# Fitting a nanobody to the helix and strand of a STAS domain

Oily side chains offer a binder plenty of surface to bury, but little of the directional guidance that hydrogen bonds provide. That is the problem at this site on a STAS domain-containing protein from Pseudonocardiaceae, where a largely hydrophobic helix lies beside a strand, with polar and acidic residues around the edges.

The target sequence is: MTLYTKVEMDDDEATVTLTGYAGQEAVLTLDQLISAVALLPVRRLVFDLERLTALPSAGIRSLLMAHQTAGPGLRIEITGARGAVAETIQLSGFSGVSAPPIALVA

The starting nanobody is: QVQLVESGGGLVQAGGSLRLSCAASGFTFGILAAAWYRQAPGKEREWVAAILFEYDVTRYADSVKGRFTISRDNAKNTVYLQMNSLKPEDTAVYYCNVGLAISLYDFRQYWGQGTQVTVSA

Co-folded model of the target and the binder:
Amino acid sequence: MTLYTKVEMDDDEATVTLTGYAGQEAVLTLDQLISAVALLPVRRLVFDLERLTALPSAGIRSLLMAHQTAGPGLRIEITGARGAVAETIQLSGFSGVSAPPIALVA
Amino acid sequence: QVQLVESGGGLVQAGGSLRLSCAASGFTFGILAAAWYRQAPGKEREWVAAILFEYDVTRYADSVKGRFTISRDNAKNTVYLQMNSLKPEDTAVYYCNVGLAISLYDFRQYWGQGTQVTVSA
């Protein structure tokens, strides 16, 4: 199984879609992607995890850290997480963080 | 140590062209993304163009669409802004902002010091 990533921009919003199954080898690629997209001139950046079946906890922590630490004028959202990915987000204890809501799909 | 070197600014008549360069020097594993901003006297800094290197995604502010082109040269760790059909309202200090991989696990943003572009009527 392979991780597929897609970046789309519309006006001042960017959407990064993560699809498939990622092993540990994809975590570095994800970290690079997060760092790159954070430079985009958008007010809203959405990581759509609806089609993501697995991601190592290190990768999930990278996404949650980006969500929590977005700079002024940028909102980073994480949506669509399911199954094991959603469980890992919940176990990470981010539910009480002062940041845009994370939308989970059980 | 990583440094950004901006070049290519100057004085040009309306209708002319300039190409700005922003080169990352020092030890780096490459540019992940870049943007150009500009600031005219008495105005707030505004975004002009952006590029993601791996995905070839480019975007432009409406005021420069069709006239400006952002591009890259990965071998030289350089990002460019080609500015055509320049207008007096393009007069500003132009800044590059780049995201660099300075190691396998260390990714940082850097700003250039700016280069002046002056477009005379």

Every structure and change in binding here comes from computation, not measurement. Residues are numbered sequentially along each chain, without an antibody numbering scheme. Each trial mutates the nanobody and is compared with the current lead, the best design up to that point.

## 1. What is the expected affinity change with valine in place of Phe107 and tyrosine in place of Gln109?

A predicted decrease, so the starting design stays. In its CDR3 loop, Phe107 lies against the target's Asp31, Gln32 and Ser35, while Gln109 meets target Leu39. The variant cannot be placed reliably on the target. Losing the broad phenyl ring may cost helix coverage, but either mutation could be responsible.

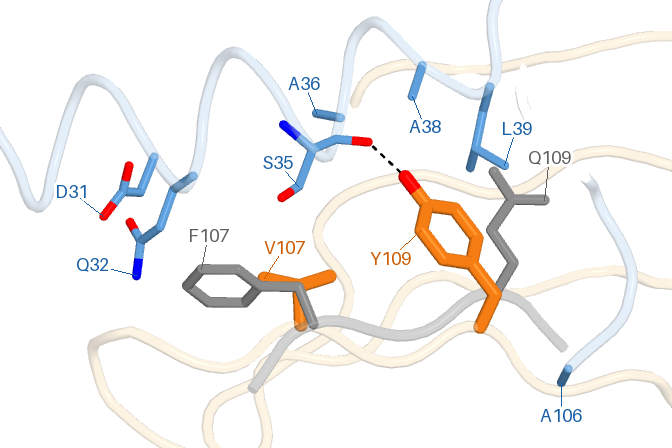
Positions 107 and 109 near target Gln32, Ser35 and Leu39, with old side chains gray, new ones orange and target residues blue. Each close-up shows one of several predicted models, with close polar atoms joined by dashes; the description keeps to bonds found in a majority of the models.

## 2. Would leucine in place of Ile102 disrupt binding?

No, predicted binding looks undisturbed. Neither isomer makes a consistent target contact from this CDR3 position, so moving a methyl branch probably changes little that matters. With no gain, Ile102 stays.

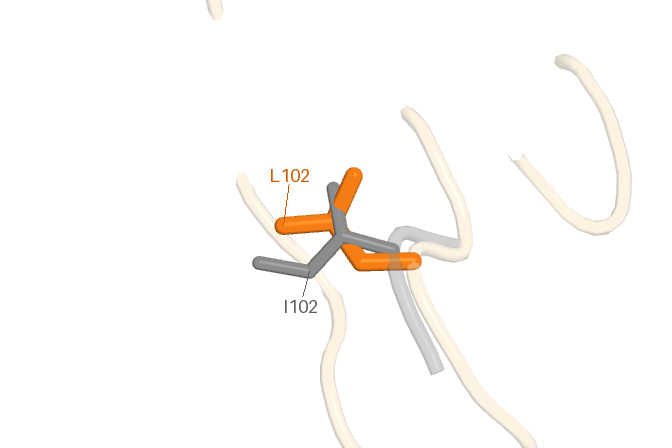
Leucine in place of Ile102, with no target residue close enough to draw.

## 3. Would you expect methionine in place of Ala50 to help the nanobody engage the target?

No, it is predicted to hinder engagement severely. Ala50, in CDR2, rests against the target's Pro41, which framework residue Trp47 also touches. With methionine, no dependable binding arrangement emerges. The likely reason is space: a methyl group fits beside the rigid proline ring, where a long side chain may not.

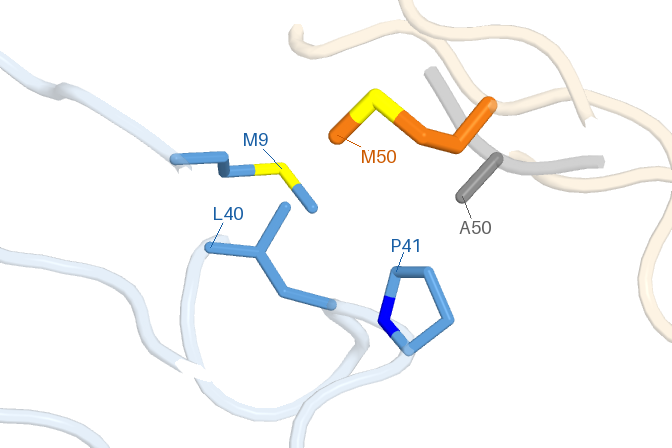
Methionine in place of Ala50, near target Met9, Leu40 and Pro41.

## 4. Does phenylalanine in place of Leu104 reduce binding?

No, computed binding holds, and the lead is unchanged. Both side chains reach from CDR3 to the target's Leu28. This hydrophobic contact seems roomy enough for a ring, but the extra surface finds no new partner.

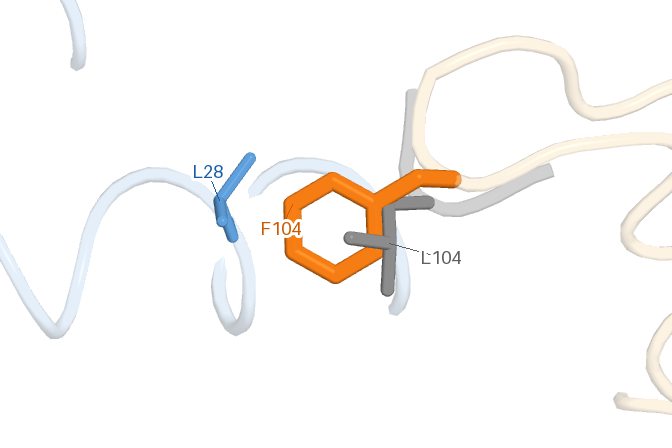
Phenylalanine in place of Leu104, beside target Leu28.

## 5. Is tryptophan in place of Ala33 a help, a hindrance or neither?

A major hindrance, by prediction. Ala33 in CDR1 sits against the target helix at Ala36 and Leu39. The tryptophan variant has no convincing placement, which suggests that the double ring is too large for the gap and holds the surfaces apart.

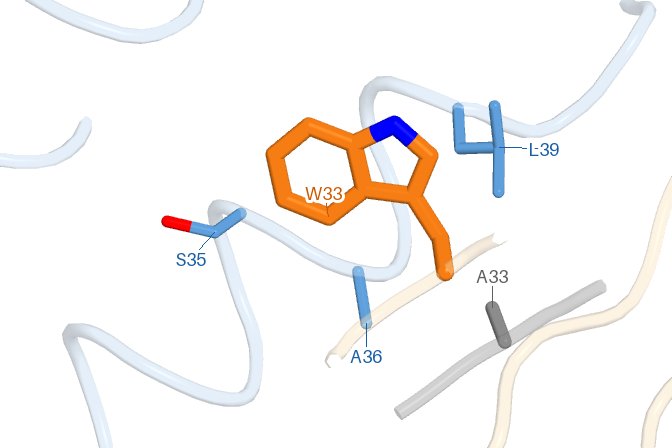
Tryptophan in place of Ala33, near target Ser35, Ala36 and Leu39.

## 6. What is the expected affinity change with aspartate in place of Glu54 and proline in place of Leu104?

A predicted increase, and this pair becomes the current lead. Neither acid at CDR2 position 54 keeps a steady hold on the target. Pro104 only grazes target Leu28, where leucine made proper contact, while the nanobody's Val57 gains a contact with target Val7.

Proline restricts the backbone and might steady CDR3 in a useful shape. The contacts do little to explain the gain, though, and neither mutation can be credited alone.

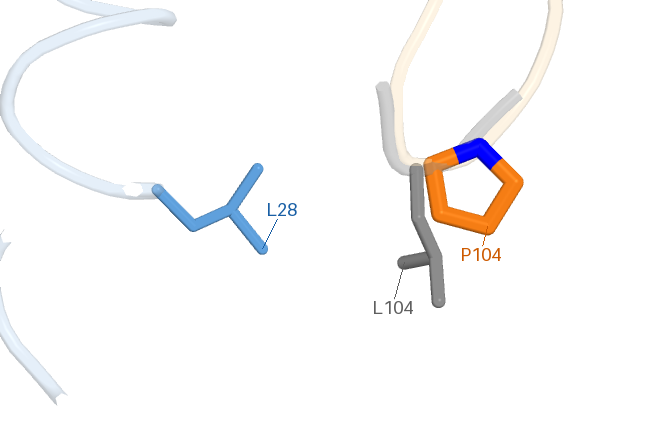
Proline in place of Leu104, beside target Leu28.

## 7. Would histidine in place of Tyr55 disrupt binding?

No, modelled binding is about the same. In the current lead, this CDR2 tyrosine lies against the target's Val7 and Leu33. Histidine keeps Val7, trades Leu33 for Lys6 and forms a hydrogen bond to Thr5. The polar contact may offset the lost hydrophobic one. Tyr55 stays.

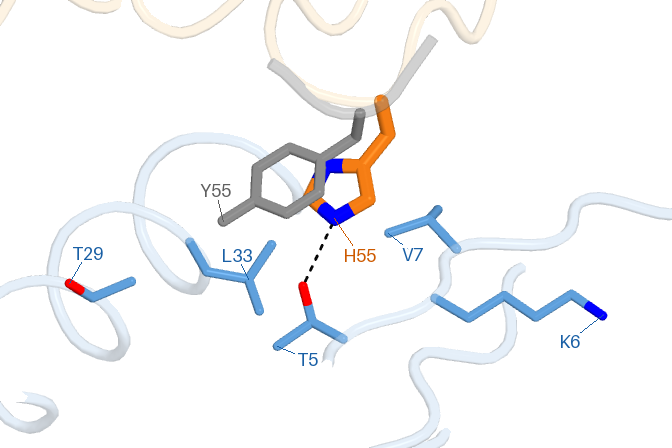
Histidine in place of Tyr55, near target Thr5, Lys6, Val7 and Leu33.

## 8. Would you expect leucine in place of Ala101 to help engagement?

Yes, it is predicted to help, and Leu101 joins the lead. Alanine makes no lasting target contact from this CDR3 position, whereas leucine reaches the target's Gln32, whose methylene groups can accommodate a nonpolar neighbor.

Other contacts shift too. The backbone of the nanobody's Pro104 gains a hydrogen bond to Gln32, and its Phe107 leaves target Asp31 and Gln32 for Ala36. In CDR2, Arg59 now rests against target Asp11, while Leu52 loses target Leu40. The benefit may come from reseating CDR3 as well as filling a gap.

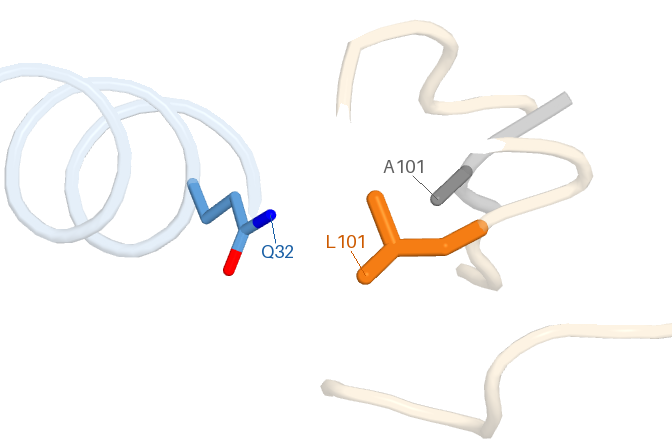
Leucine in place of Ala101, beside target Gln32.

## 9. Does tyrosine in place of Leu52 reduce binding?

Yes, predicted binding falls sharply. Leu52 in CDR2 bridges the target's strand and helix, touching Val7, Ala36 and Val37. With tyrosine, the complex has no reliable structure. This nonpolar hollow may lack room for a ring, and it offers little to a hydroxyl group.

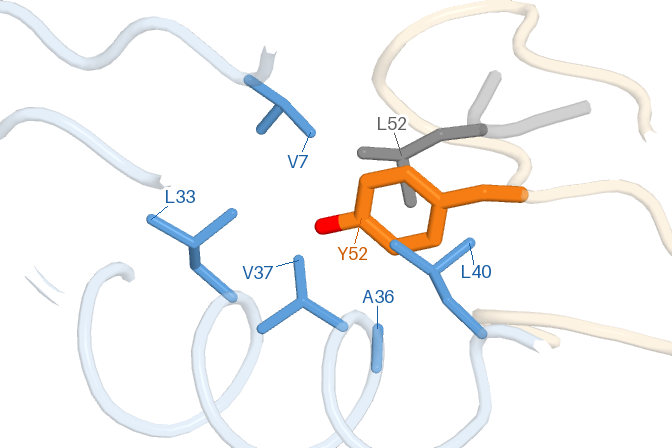
Tyrosine in place of Leu52, near target Val7, Ala36, Val37 and Leu40.

## 10. What is the verdict on valine in place of Ala33: help, hindrance or neither?

A predicted help, and Val33 is carried forward. It keeps alanine's contacts with the target's Ala36 and Leu39, and the nanobody's Phe107 now reaches Leu39 as well. Set beside the tryptophan result, this suggests a small hydrophobic gap that two extra methyl groups fill and an indole ring overwhelms.

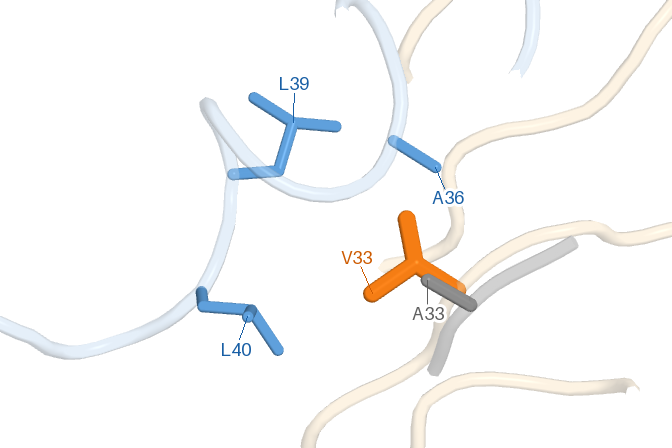
Valine in place of Ala33, near target Ala36, Leu39 and Leu40.

## 11. What affinity change is expected from histidine in place of Tyr55 in this newer lead?

None to speak of in the prediction. Tyr55 now has its own hydrogen bond to the target's Thr5 and also touches Val7 and Leu33. Histidine retains the bond and the Val7 contact, again exchanging Leu33 for Lys6. Either polar ring seems to suit this strand, and tyrosine remains.

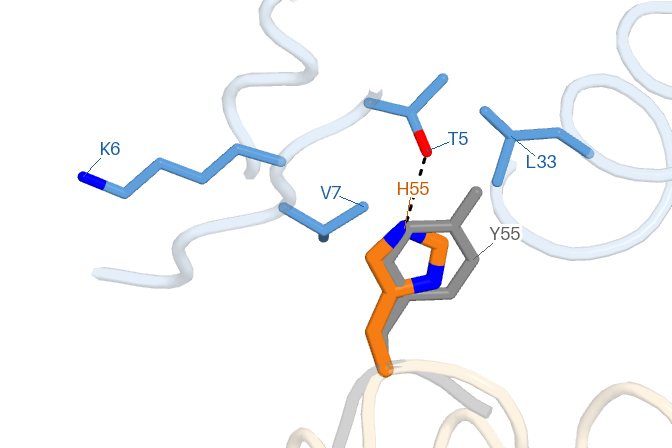
Histidine in place of Tyr55, beside target Thr5, Lys6, Val7 and Leu33.

## 12. Would glutamate in place of Gln109 disrupt binding?

No, computed binding is essentially undisturbed, and Gln109 stays. Both residues meet the target's Leu39, probably through the carbon chain they share, which would leave the charge unimportant. Elsewhere, Tyr55 loses its hydrogen bond to target Thr5 and Arg59 loses touch with target Asp12, at no evident cost.

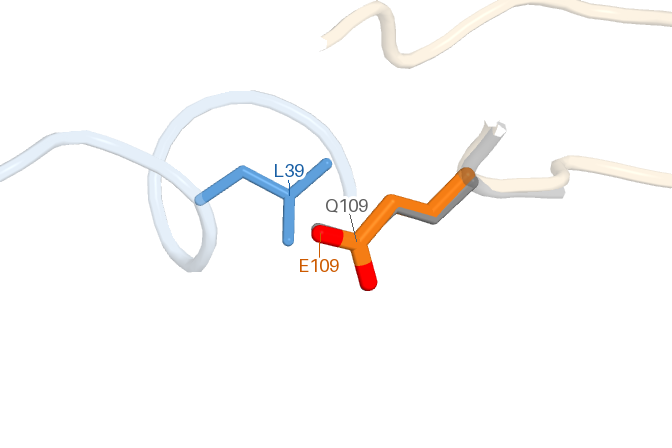
Glutamate in place of Gln109, beside target Leu39.

## 13. Would you expect arginine in place of Tyr105 to help engagement?

No, predicted engagement seems unaffected, so the lead keeps Tyr105. This CDR3 ring rests on the target's Leu28, which arginine only brushes, and the nanobody's Arg59 again loses target Asp12. As at position 104, close contact with Leu28 appears to be optional.

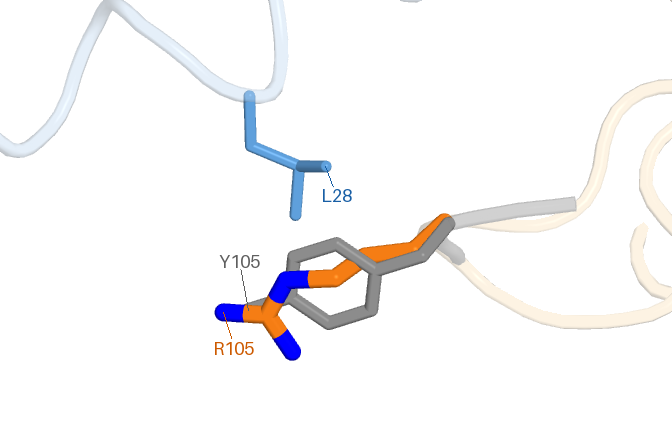
Arginine in place of Tyr105, beside target Leu28.

## 14. Do tyrosine in place of Leu101 and leucine in place of Pro104 reduce binding?

Yes, they greatly reduce modelled binding. Tyr101 keeps the contact with target Gln32 and adds hydrogen bonds to the Asp31 side chain and the backbone of both residues. Leu104 regains target Leu28, but proline's backbone bond to Gln32 disappears, and the nanobody's Phe107 loses target Ala36.

New hydrogen bonds must repay the cost of displacing water, and these may also come with a less favorable loop shape. The pairing leaves the cause unresolved.

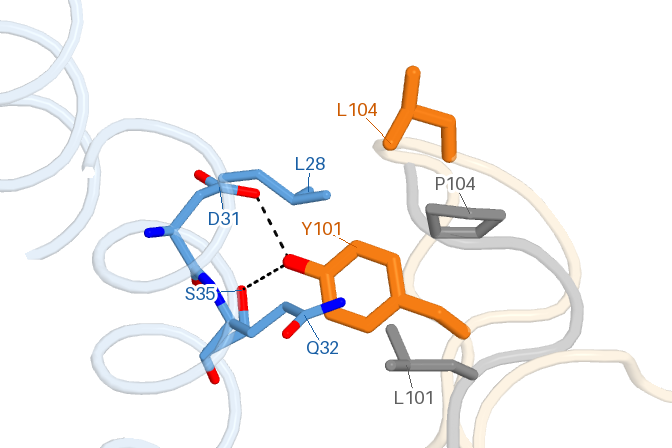
Tyrosine in place of Leu101 and leucine in place of Pro104, near target Leu28, Asp31, Gln32 and Ser35.

## 15. Is phenylalanine in place of Leu52 a help, a hindrance or neither?

A large predicted hindrance. Leucine's fit against the target's Val7, Ala36 and Val37 gives way to an uncertain placement of the whole nanobody. Phenylalanine lacks tyrosine's hydroxyl and still fares badly, pointing to ring size or shape as their shared problem.

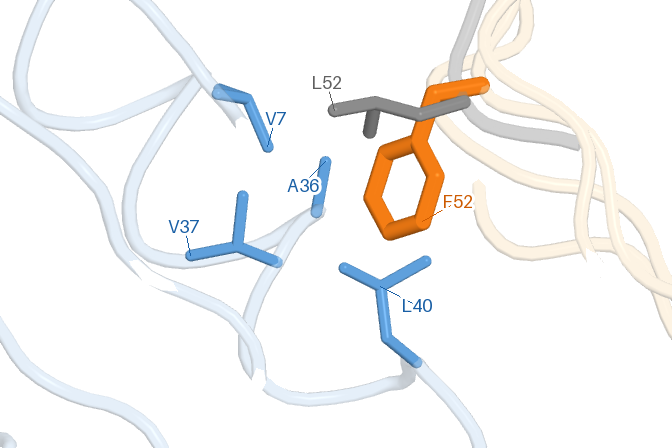
Phenylalanine in place of Leu52, laid onto the lead's pose near target Val7, Ala36, Val37 and Leu40.

## 16. What is the expected affinity change with isoleucine in place of Leu52 and methionine in place of Phe107?

A steep predicted decrease. In the lead, Leu52 sits between the target's strand and helix, and Phe107 covers target Ser35, Ala36 and Leu39. The variant yields no trustworthy complex. Both replacements are hydrophobic, so shape is a plausible cause: isoleucine branches nearer the backbone, and methionine lacks a flat face. Either or both could matter.

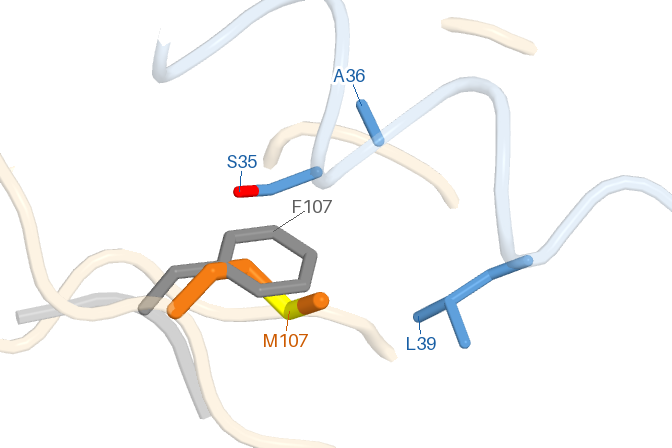
Methionine in place of Phe107, laid onto the lead's pose near target Ser35, Ala36 and Leu39.

## 17. Would glutamine in place of Leu52 and phenylalanine in place of Tyr55 disrupt binding?

Yes, predicted binding is badly disrupted, and the nanobody's position becomes uncertain. Glutamine would bring a polar amide to the target's nonpolar Val7, Ala36 and Val37, while phenylalanine lacks the hydroxyl that bonds to target Thr5. Earlier trials make position 52 the stronger suspect, although this one cannot separate the two.

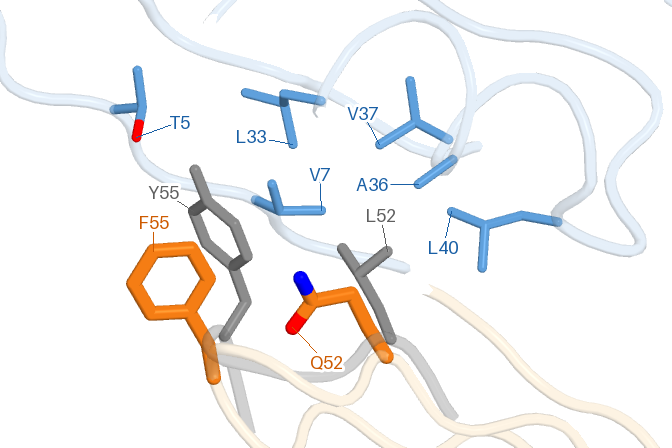
Glutamine in place of Leu52 and phenylalanine in place of Tyr55, laid onto the lead's pose near target Thr5, Val7, Ala36 and Val37.

## 18. Would you expect leucine in place of Pro104 and tyrosine in place of Phe107 to help engagement?

No, the prediction is far weaker engagement, with no well-defined complex. In the lead, Pro104's backbone bonds to target Gln32, and Phe107 lies along target Ser35, Ala36 and Leu39. Leucine may loosen the loop, or the added hydroxyl may fit poorly. Trial 14 also removes this proline, but neither trial does so alone.

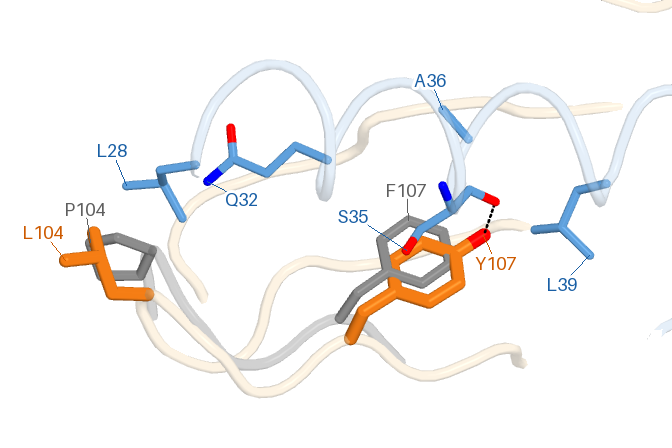
Leucine in place of Pro104 and tyrosine in place of Phe107, near target Leu28, Gln32, Ser35, Ala36 and Leu39.

## 19. Does histidine in place of Leu32 reduce binding?

Yes, it lowers computed binding. The nanobody's Leu32, in CDR1, sits against the target's Gln32 and Ala36. Histidine makes only glancing contact with them, and Arg59 loses target Asp12. A flat, polar ring probably matches this stretch of helix less well, so leucine stays.

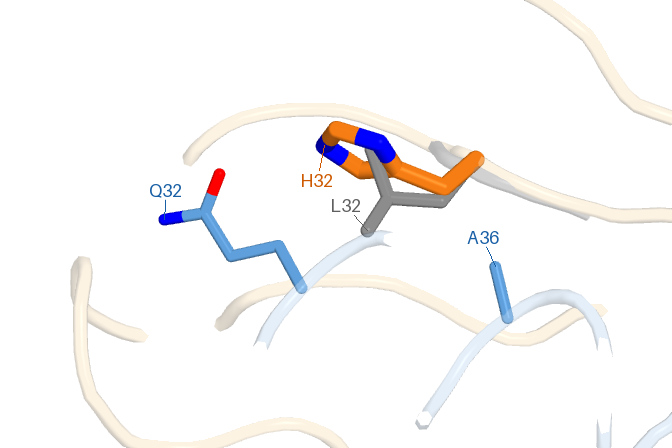
Histidine in place of Leu32, beside target Gln32 and Ala36.

## What this target wants from a binder

The best design is the lead from trial 10, carrying Val33, Asp54, Leu101 and Pro104. It is predicted to bind far better than the starting nanobody, with a confidently modelled interface.

Its sequence is: QVQLVESGGGLVQAGGSLRLSCAASGFTFGILVAAWYRQAPGKEREWVAAILFDYDVTRYADSVKGRFTISRDNAKNTVYLQMNSLKPEDTAVYYCNVGLLISPYDFRQYWGQGTQVTVSA

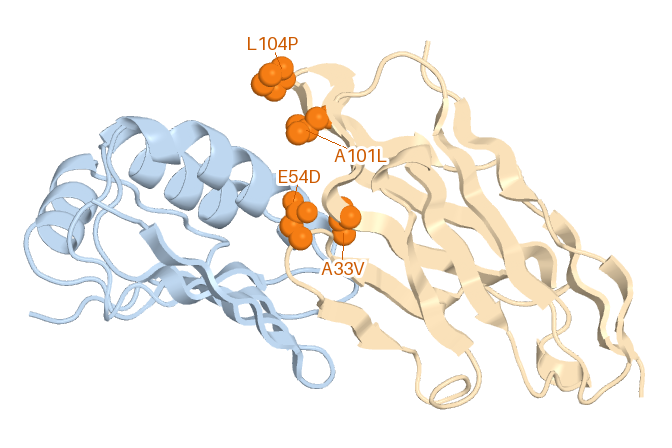
The final complex, with the target pale blue, the nanobody pale orange and side chains that differ from the start as orange spheres.

The predictions favor closely sized aliphatic side chains at the center: Leu52 between the target's Val7, Ala36 and Val37, Val33 against target Ala36 and Leu39, and a small Ala50 at target Pro41. Around target Gln32, they favor leucines at nanobody positions 32 and 101. Pro104 and Phe107 also look worth keeping, though the evidence comes from paired mutations.

Polar groups suit the margins. Tyrosine or histidine at position 55 can bond to target Thr5, and Arg59, never mutated here, forms a modelled salt bridge with target Asp11. Positions 102, 105 and 109 tolerate the single changes tried.

The predictions argue against rings at position 52, bulky residues at 33 or 50, and histidine at 32. Above all, they favor hydrophobic side chains that match the available space over those that simply add surface.